Engineer: This site on the target, a helix-turn-helix domain protein from Actinomycetota, poses a mixed chemical problem. Broad aromatic rings sit among positively charged arginines, beside a strand whose backbone can still form hydrogen bonds. A binder has to cover the rings, answer the charge and satisfy the backbone all at once. Here are the two chains we start from.

Target: MARTAECAAPEGNQDCGEWMTVIEMQEYMRASRNKAYDLIWSGEIDSYRLGRKLLVSRSSVDAYIESRSGRK

Starting nanobody: QVQLAESGGGLVQAGGSLRLSCAASGRTDSLHAMGWFRQAPGKERDFVAGIYFYDGEEYYADSVKGRFTITRDNYKNTLYLQMDSLKPEDTAVYYCKGMANDYETYYSPHVWGQGTLVTVSS

This is the structural model for those sequences.
Amino acid sequence: MARTAECAAPEGNQDCGEWMTVIEMQEYMRASRNKAYDLIWSGEIDSYRLGRKLLVSRSSVDAYIESRSGRK
Amino acid sequence: QVQLAESGGGLVQAGGSLRLSCAASGRTDSLHAMGWFRQAPGKERDFVAGIYFYDGEEYYADSVKGRFTITRDNYKNTLYLQMDSLKPEDTAVYYCKGMANDYETYYSPHVWGQGTLVTVSS
């Protein structure tokens, strides 16, 4: 239950849960790899490059999901 | 800041080829990816191709796979788009895009060029 995802925060980490890898984003949204990268390139999802890692802001993903809510 | 300048657009007949260039200047050391978008009249701006600098991975829209090739010249901070087998539906304003890191905000701001027009006549 307390199993936490790996911390993906950039330097100056205030909240390890704020950042995700692209793979974590895919699982979180149930989105394909192509869809995840489309959202990053469009600017709808905020990202940050930390060396080899491309990090994605959880708050930006939550905002995107909320903007699409109201279906079904 | 980063500035992007596209060049190489023009009029070409269907089946022809054209190469676009995008020169990056300013704080180019903060760039970690560059790509191309295009916007046809009355349409949304669509992704064409992109490249991540760290691993060189290239991404292409399905509509251009096998016809367009993205490349990058590390020395000149210049991105290229080789467009072969052009079709009238490739007519659009082509925009260069860069993704840069902002270490103060932990955000990768997106930077756009001003665009270069490509017209493919039949």
């Amino acid at each position: 239950m307390a199993r936490t995802a790996e911390c993906a925060a950039p330097e100056g980490n205030q909240d390890c849960g704020e950042w995700m890898t692209v793979i974590e984003m895919q699982e979180y949204m149930r989105a394909s790899r192509n869809k995840a990268y489309d959202l990053i390139w469009s600017g709808e999802i905020d990202s940050y490059r930390l060396g080899r890692k491309l990090l994605v802001s959880r708050s930006s993903v939550d905002a995107y999901i909320e903007s699409r809510s109201g279906r079904k | 800041q980063v500035q992007l300048a596209e060049s190489g657009g023009g009029l070409v007949q269907a089946g022809g080829s054209l190469r676009l260039s995008c020169a990056a200047s300013g704080r180019t050391d903060s760039l970690h990816a560059m790509g191309w978008f295009r916007q046809a009249p009355g349409k949304e701006r669509d992704f064409v191709a992109g490249i991540y600098f760290y691993d060189g991975e290239e991404y292409y829209a399905d509509s251009v796979k096998g016809r367009f090739t993205i490349t990058r010249d590390n020395y000149k901070n210049t991105l290229y788009l080789q467009m072969d087998s052009l079709k009238p539906e490739d007519t659009a304003v082509y925009y260069c895009k860069g993704m840069a890191n902002d270490y103060e905000t932990y955000y990768s701001p997106h930077v756009w060029g001003q665009g270069t027009l490509v017209t493919v006549s039949s």

What should I keep in mind about the evidence?

Analyst: Structures and binding effects alike are computed, not measured; they are plausible, but remain predictions. Residues are numbered sequentially along each chain, not by an antibody scheme. In the starting model, CDR2 lies over the helix residues R33, Y37 and W41, while CDR3 runs along the strand residues S47, Y48 and R49. Each round is compared with the running best.

Engineer: The first round is Y59F+Y107T. Y59 is in CDR2 and Y107 in CDR3, and both lose a phenol hydroxyl. What happens?

Analyst: The pair is predicted to be beneficial, by a large margin, and becomes the running best. Binder Y59 stacks against target R33 and Y37 and hydrogen-bonds to R33; F59 keeps the stacking without the hydrogen bond. Position 107 only grazes S47 and Y48, before and after. The contacts don't explain so large a gain, and the round can't say which mutation brings it.

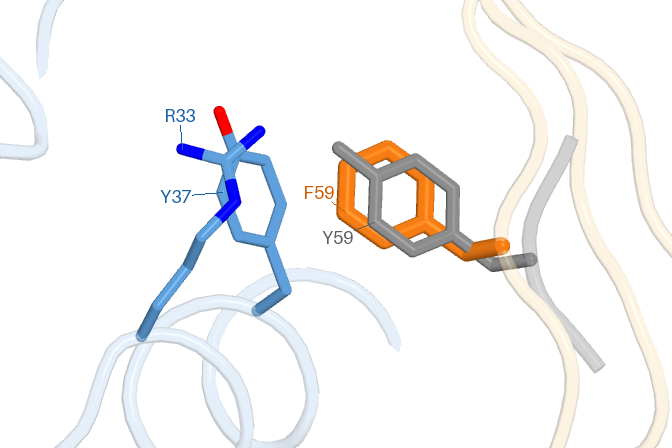
Close-up of Y59F with target residues R33 and Y37; the old side chain is gray, the new one orange and the target's residues blue. In every panel, a dashed line is a polar contact in that particular model; only those that persist from model to model count as bonds in the text.

Engineer: Now G50R+Y54L, both in CDR2. One puts a long, charged side chain where there was none, and the other swaps an aromatic ring for a smaller aliphatic group.

Analyst: A large predicted loss, so the running best stays. G50 lies at the edge of W41, and Y54 rests against G51 and R52 of the target. With both mutations, the model can't settle on a placement for the binder, so there are no new contacts to read. The two changes can't be separated here.

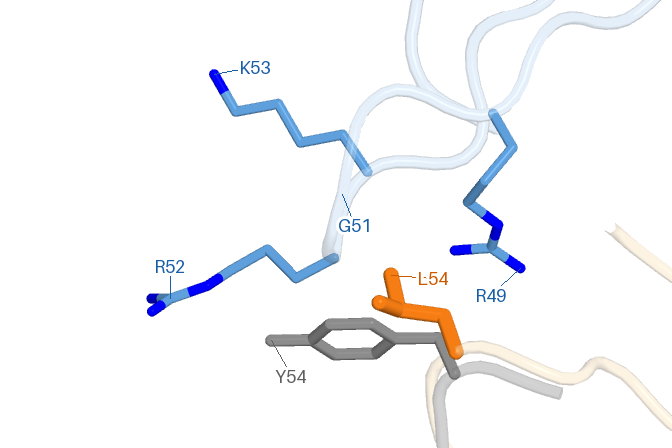
Close-up of Y54L, laid onto the earlier design's pose, with target residues R49, G51, R52 and K53.

Engineer: Next, Y106T+S108T in CDR3. Threonine is much smaller than tyrosine, but only slightly bulkier than serine.

Analyst: This one is expected to hurt, plainly though not drastically, and it isn't carried forward. In the running best, Y106 covers W19 and Y48, and T106 still reaches both. S108 bonds to the backbone of S47 through both its own backbone and its side chain; T108 keeps only the side-chain bond. H110, further along the loop, also loses W41. A smaller surface at 106 may contribute, but the mutations came together.

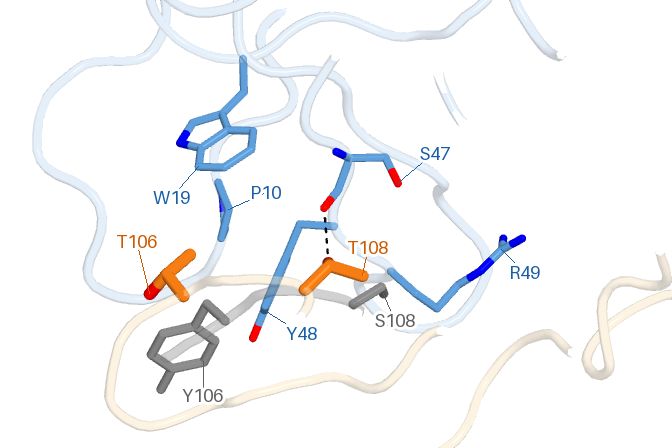
Close-up of Y106T and S108T with target residues P10, W19, S47, Y48 and R49.

Engineer: And Y52S+D102P? That removes a ring from CDR2 and puts a rigid proline in CDR3.

Analyst: It is predicted to be deleterious, with a large effect, and the running best is unchanged. Y52 packs against Y37, W41 and L54 and hydrogen-bonds to W41, whereas D102 just brushes Y48. The variant has no reliable modelled placement. Serine is too small to replace the ring's coverage, which may matter, but the proline could be responsible too.

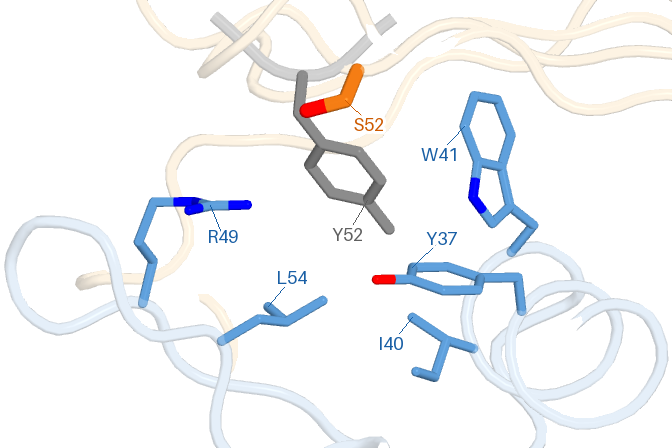
Close-up of Y52S with target residues Y37, I40, W41, R49 and L54.

Engineer: Then a single mutation in CDR3, N101T. Both side chains are polar, but threonine lacks the amide.

Analyst: A large predicted loss; N101 stays. The asparagine lies against Y48 and R49, and its side chain hydrogen-bonds to the backbone of R49. T101 keeps only Y48. Contacts elsewhere thin out as well: Y52 loses its hydrogen bond to W41, Y54 its contact with G51, and M99 its contact with I40. Threonine's shorter side chain, with no amide, probably can't do asparagine's job.

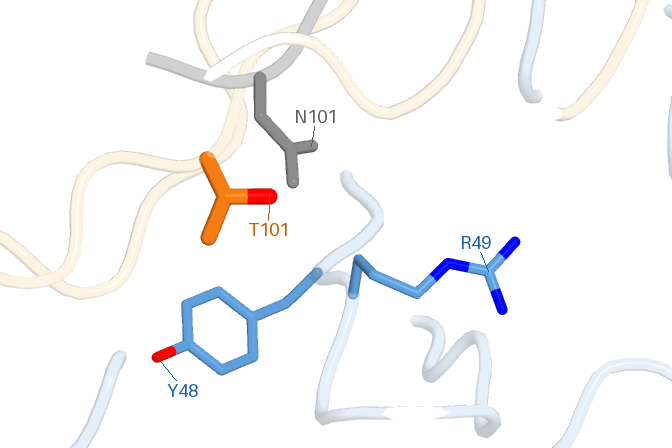
Close-up of N101T with target residues Y48 and R49.

Engineer: Position 106 again, this time alone: Y106I. An aromatic, partly polar side chain becomes a branched, purely hydrophobic one.

Analyst: A predicted gain, clear but not as large as the first, so I106 joins the running best. Y106 covers W19 and Y48; I106 covers both and adds P10. S108 loses its hydrogen bonds to S47, yet the balance is still favorable. A compact hydrophobic group probably suits this largely nonpolar pocket.

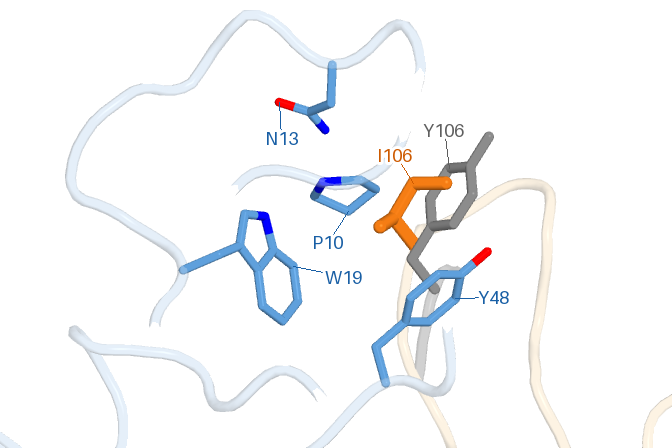
Close-up of Y106I with target residues P10, N13, W19 and Y48.

Engineer: Back to CDR2 with Y52K, which trades the ring for a flexible, positively charged chain.

Analyst: It is expected to hurt, and badly, so Y52 stays. The tyrosine's packing on Y37, W41 and L54 and its hydrogen bond to W41 have no counterpart in the variant, whose placement the model leaves uncertain. Lysine offers no aromatic surface, and its charge is likely a poor match for these rings. With no second mutation, the predicted loss belongs to position 52.

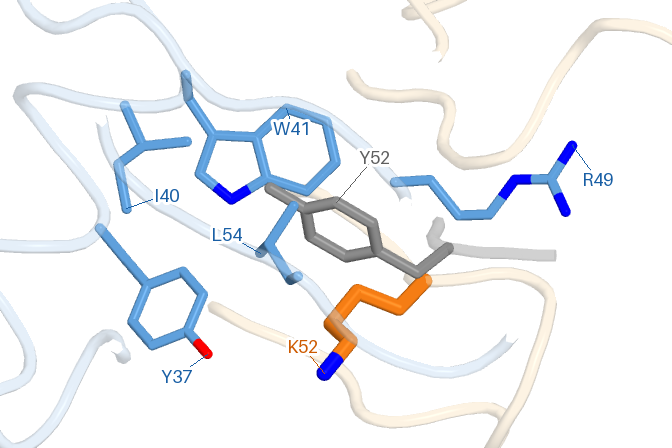
Close-up of Y52K with target residues Y37, I40, W41, R49 and L54.

Engineer: What about F59W? It stays aromatic, only larger.

Analyst: Predicted to be deleterious, by a wide margin; F59 remains. The phenylalanine rests on Y37, while W59 touches R33, N34 and Y37. S108 even regains a backbone-to-backbone hydrogen bond with S47, although I106 lets go of P10. More contact, then, doesn't mean better predicted binding here. The extra bulk may be the trouble, but the contacts alone don't show it.

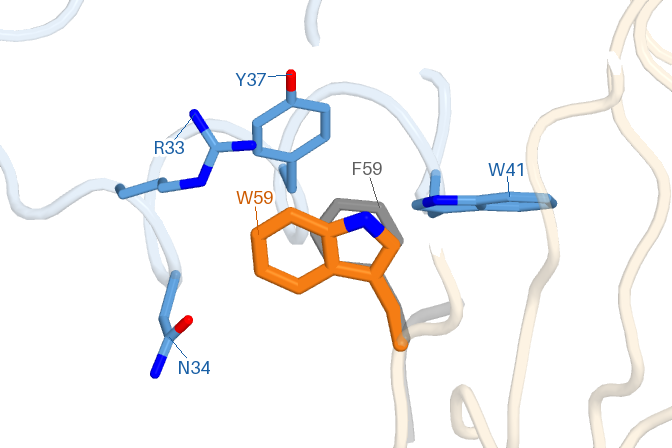
Close-up of F59W with target residues R33, N34, Y37 and W41.

Engineer: G50R returns, now by itself.

Analyst: A large predicted loss again, and G50 is kept. Glycine sits at the fringe of W41 with no side chain to place. With arginine there, the model finds no dependable pose. A long, charged group is probably too much for this spot. G50R is thus enough to cause a large predicted loss without Y54L, whose own effect remains unknown.

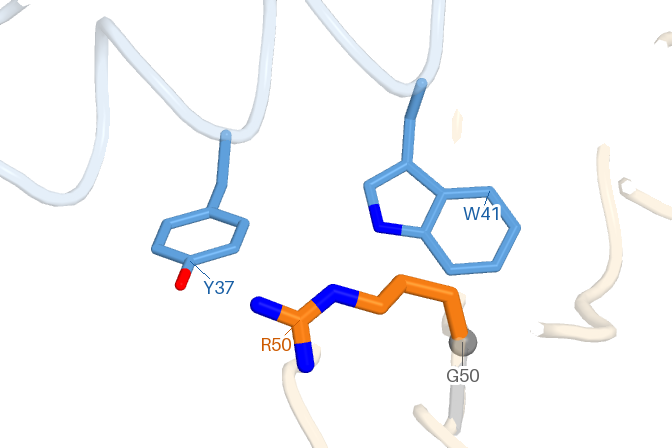
Close-up of G50R, laid onto the earlier design's pose, with target residues Y37 and W41.

Engineer: E57K, also in CDR2, reverses a charge.

Analyst: It is predicted to be strongly deleterious, and the running best stands. E57 forms a salt bridge with target R33; K57 places a second positive charge near that arginine. Y54 picks up a hydrogen bond to R52 but loses its contact with G51. Repulsion between like charges is the likely reason.

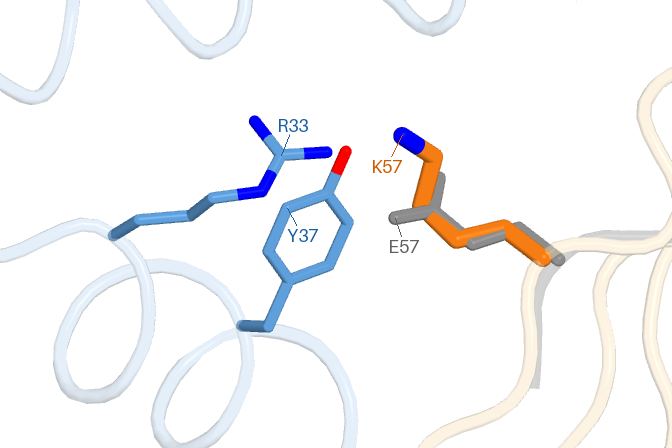
Close-up of E57K with target residues R33 and Y37.

Engineer: In CDR3, Y103F+T107I makes two positions more hydrophobic.

Analyst: A large predicted loss, so neither mutation is kept. Y103 and T107 both make only light contact, the first with Y48 and the second with S47 and Y48. The variant has no trustworthy pose, so the contacts can't explain the result, nor can the blame be divided.

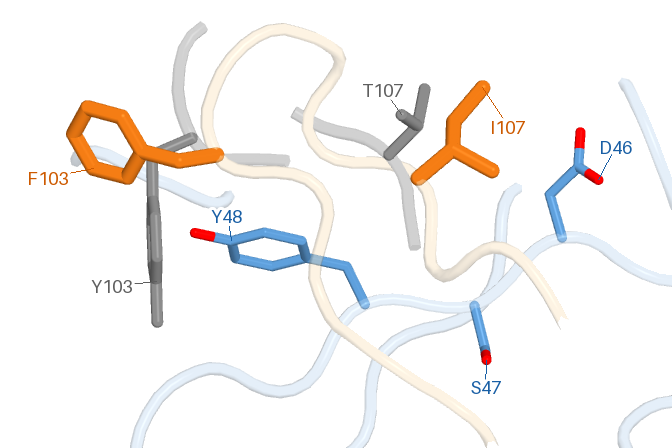
Close-up of T107I and Y103F with target residues D46, S47 and Y48.

Engineer: Y52F+I106Y removes a hydroxyl in CDR2 and puts the tyrosine back at 106.

Analyst: The pair is expected to hurt, to a moderate degree, and isn't adopted. F52 keeps Y52's packing on Y37, W41 and L54 but gives up the hydrogen bond to W41. Y106 gains a hydrogen bond to the backbone of E11 and keeps P10 and Y48, but loses I106's contact with W19. Y54 also leaves G51, and H110 leaves W41. The return to tyrosine fits the earlier preference for isoleucine, though Y52F may share in the loss.

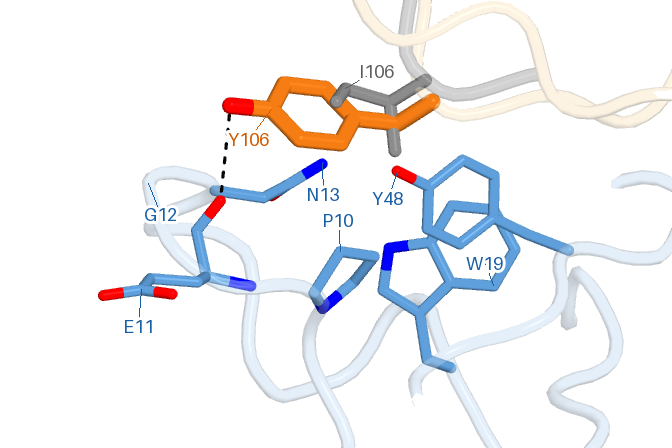
Close-up of I106Y with target residues P10, E11, G12, N13, W19 and Y48.

Engineer: Position 57 once more, with E57P: no charge, and a stiffer backbone.

Analyst: Predicted to be deleterious, again with a large effect; E57 stays. The salt bridge with R33 disappears, and P57 merely skims R33 and Y37. Y54 shifts from G51 to R49, and S108 gains a backbone-to-backbone hydrogen bond with S47, which evidently doesn't compensate. Losing the negative charge is a likely cause, though proline's rigidity could add to it.

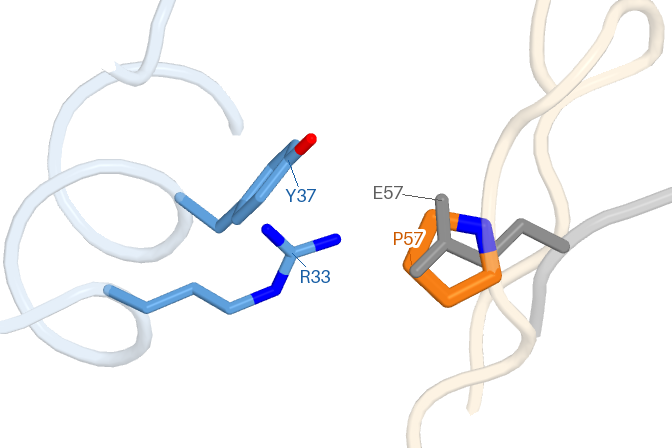
Close-up of E57P with target residues R33 and Y37.

Engineer: I51E+Y52W, neighbors in CDR2: one brings in a negative charge, the other a bigger ring.

Analyst: A large predicted loss, and the running best holds. W52 covers everything Y52 did and adds I40, but the hydrogen bond to W41 goes. Position 51 stays at the margin of W41 either way, while A33 and H110 both lose W41. A charge beside that ring may be unfavorable, but the pair doesn't show which mutation matters more.

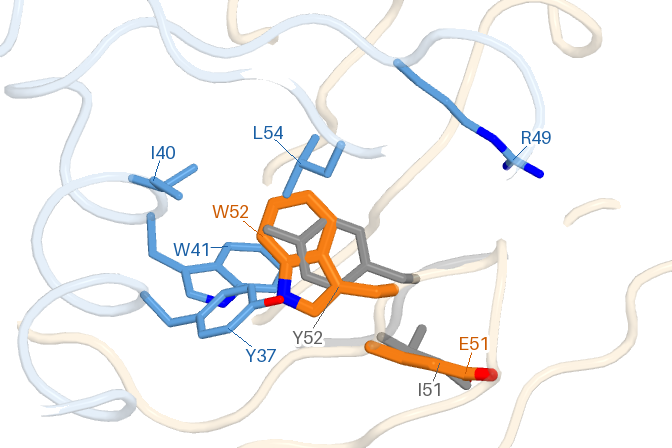
Close-up of Y52W and I51E with target residues Y37, I40, W41, R49 and L54.

Engineer: I51T+T107I makes CDR2 more polar and CDR3 more hydrophobic.

Analyst: This is predicted to be harmful, and strongly so; both original residues stay. T51 has the same slight contact with W41 as I51. I107 adds D46 to its light touches on S47 and Y48, and S108 gains a backbone-to-backbone hydrogen bond with S47. Against that, Y52 loses its hydrogen bond to W41 and Y54 its contact with G51. The cause can't be assigned to either mutation.

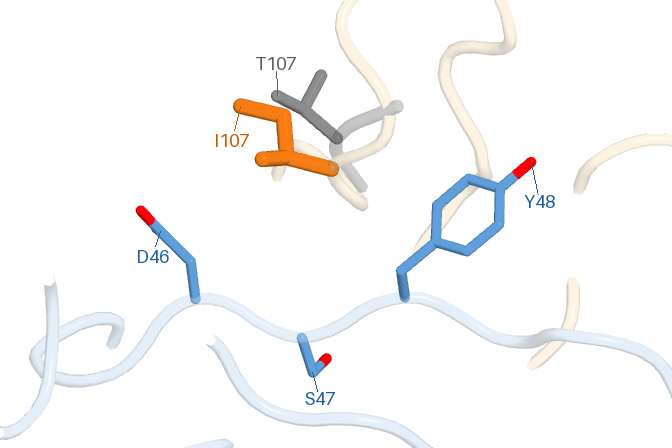
Close-up of T107I with target residues D46, S47 and Y48.

Engineer: And G50T+I106T, one threonine in each of CDR2 and CDR3?

Analyst: A large predicted loss; the running best is unchanged. G50 only skirts W41, while I106 covers P10, W19 and Y48. The variant yields no confident placement. Threonine is more polar than isoleucine, which may suit that pocket less, but the added side chain at 50 could matter as much.

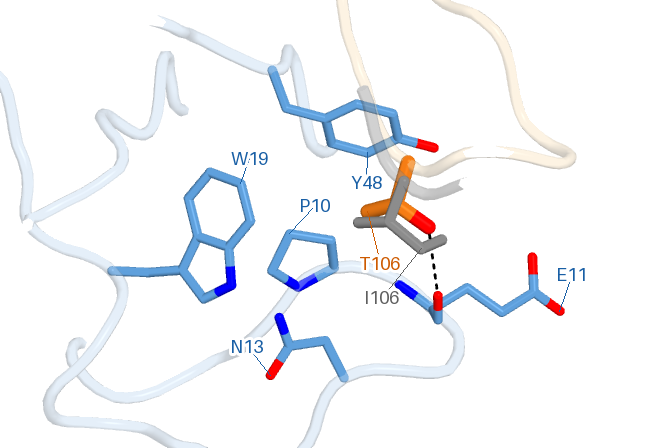
Close-up of I106T with target residues P10, E11, N13, W19 and Y48.

Engineer: So which design comes out on top?

Analyst: The one carrying Y59F, Y107T and Y106I, with a large predicted gain over the start. Its modelled interface is only moderately confident.

Final nanobody: QVQLAESGGGLVQAGGSLRLSCAASGRTDSLHAMGWFRQAPGKERDFVAGIYFYDGEEFYADSVKGRFTITRDNYKNTLYLQMDSLKPEDTAVYYCKGMANDYETITSPHVWGQGTLVTVSS

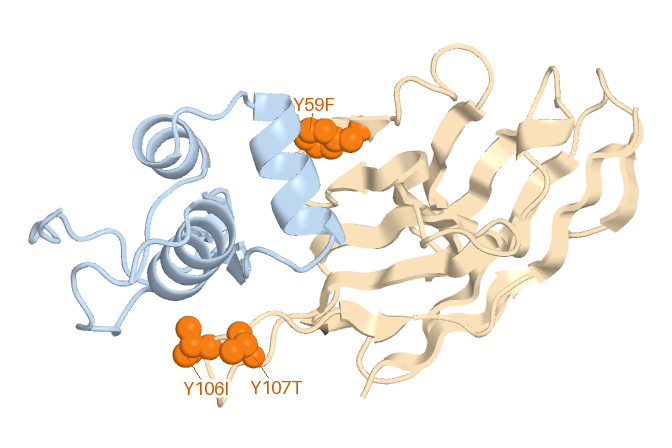
The whole final complex, with the target pale blue, the binder pale orange, and the side chains that differ from the start shown as orange spheres.

Engineer: What does this target want from a binder?

Analyst: The predictions favor an aromatic side chain at 52 that can also hydrogen-bond, set against Y37, W41 and L54. Lysine there is predicted to be costly by itself; serine, phenylalanine and tryptophan appear only in losing pairs. At 57 they favor a negative charge facing R33, and at 101 an asparagine that reaches the backbone of R49.

At 106, a compact hydrophobic side chain against P10, W19 and Y48 is preferred to tyrosine, and threonine appears only in losing pairs. At 59, phenylalanine is favored over tryptophan; its advantage over tyrosine is less certain, because Y59F arrived with Y107T. Glycine is best left at 50, where arginine is expected to be harmful and threonine is untested alone. Isoleucine at 51 and threonine at 107 are sensible defaults, since their replacements were tried only in pairs that lost.

H32, A33, K97 and M99 also touch the target in the model but were never varied, so their importance remains open. The broader lesson is to avoid positive charge near R33, bulk at 50, and the assumption that more contacts mean better binding.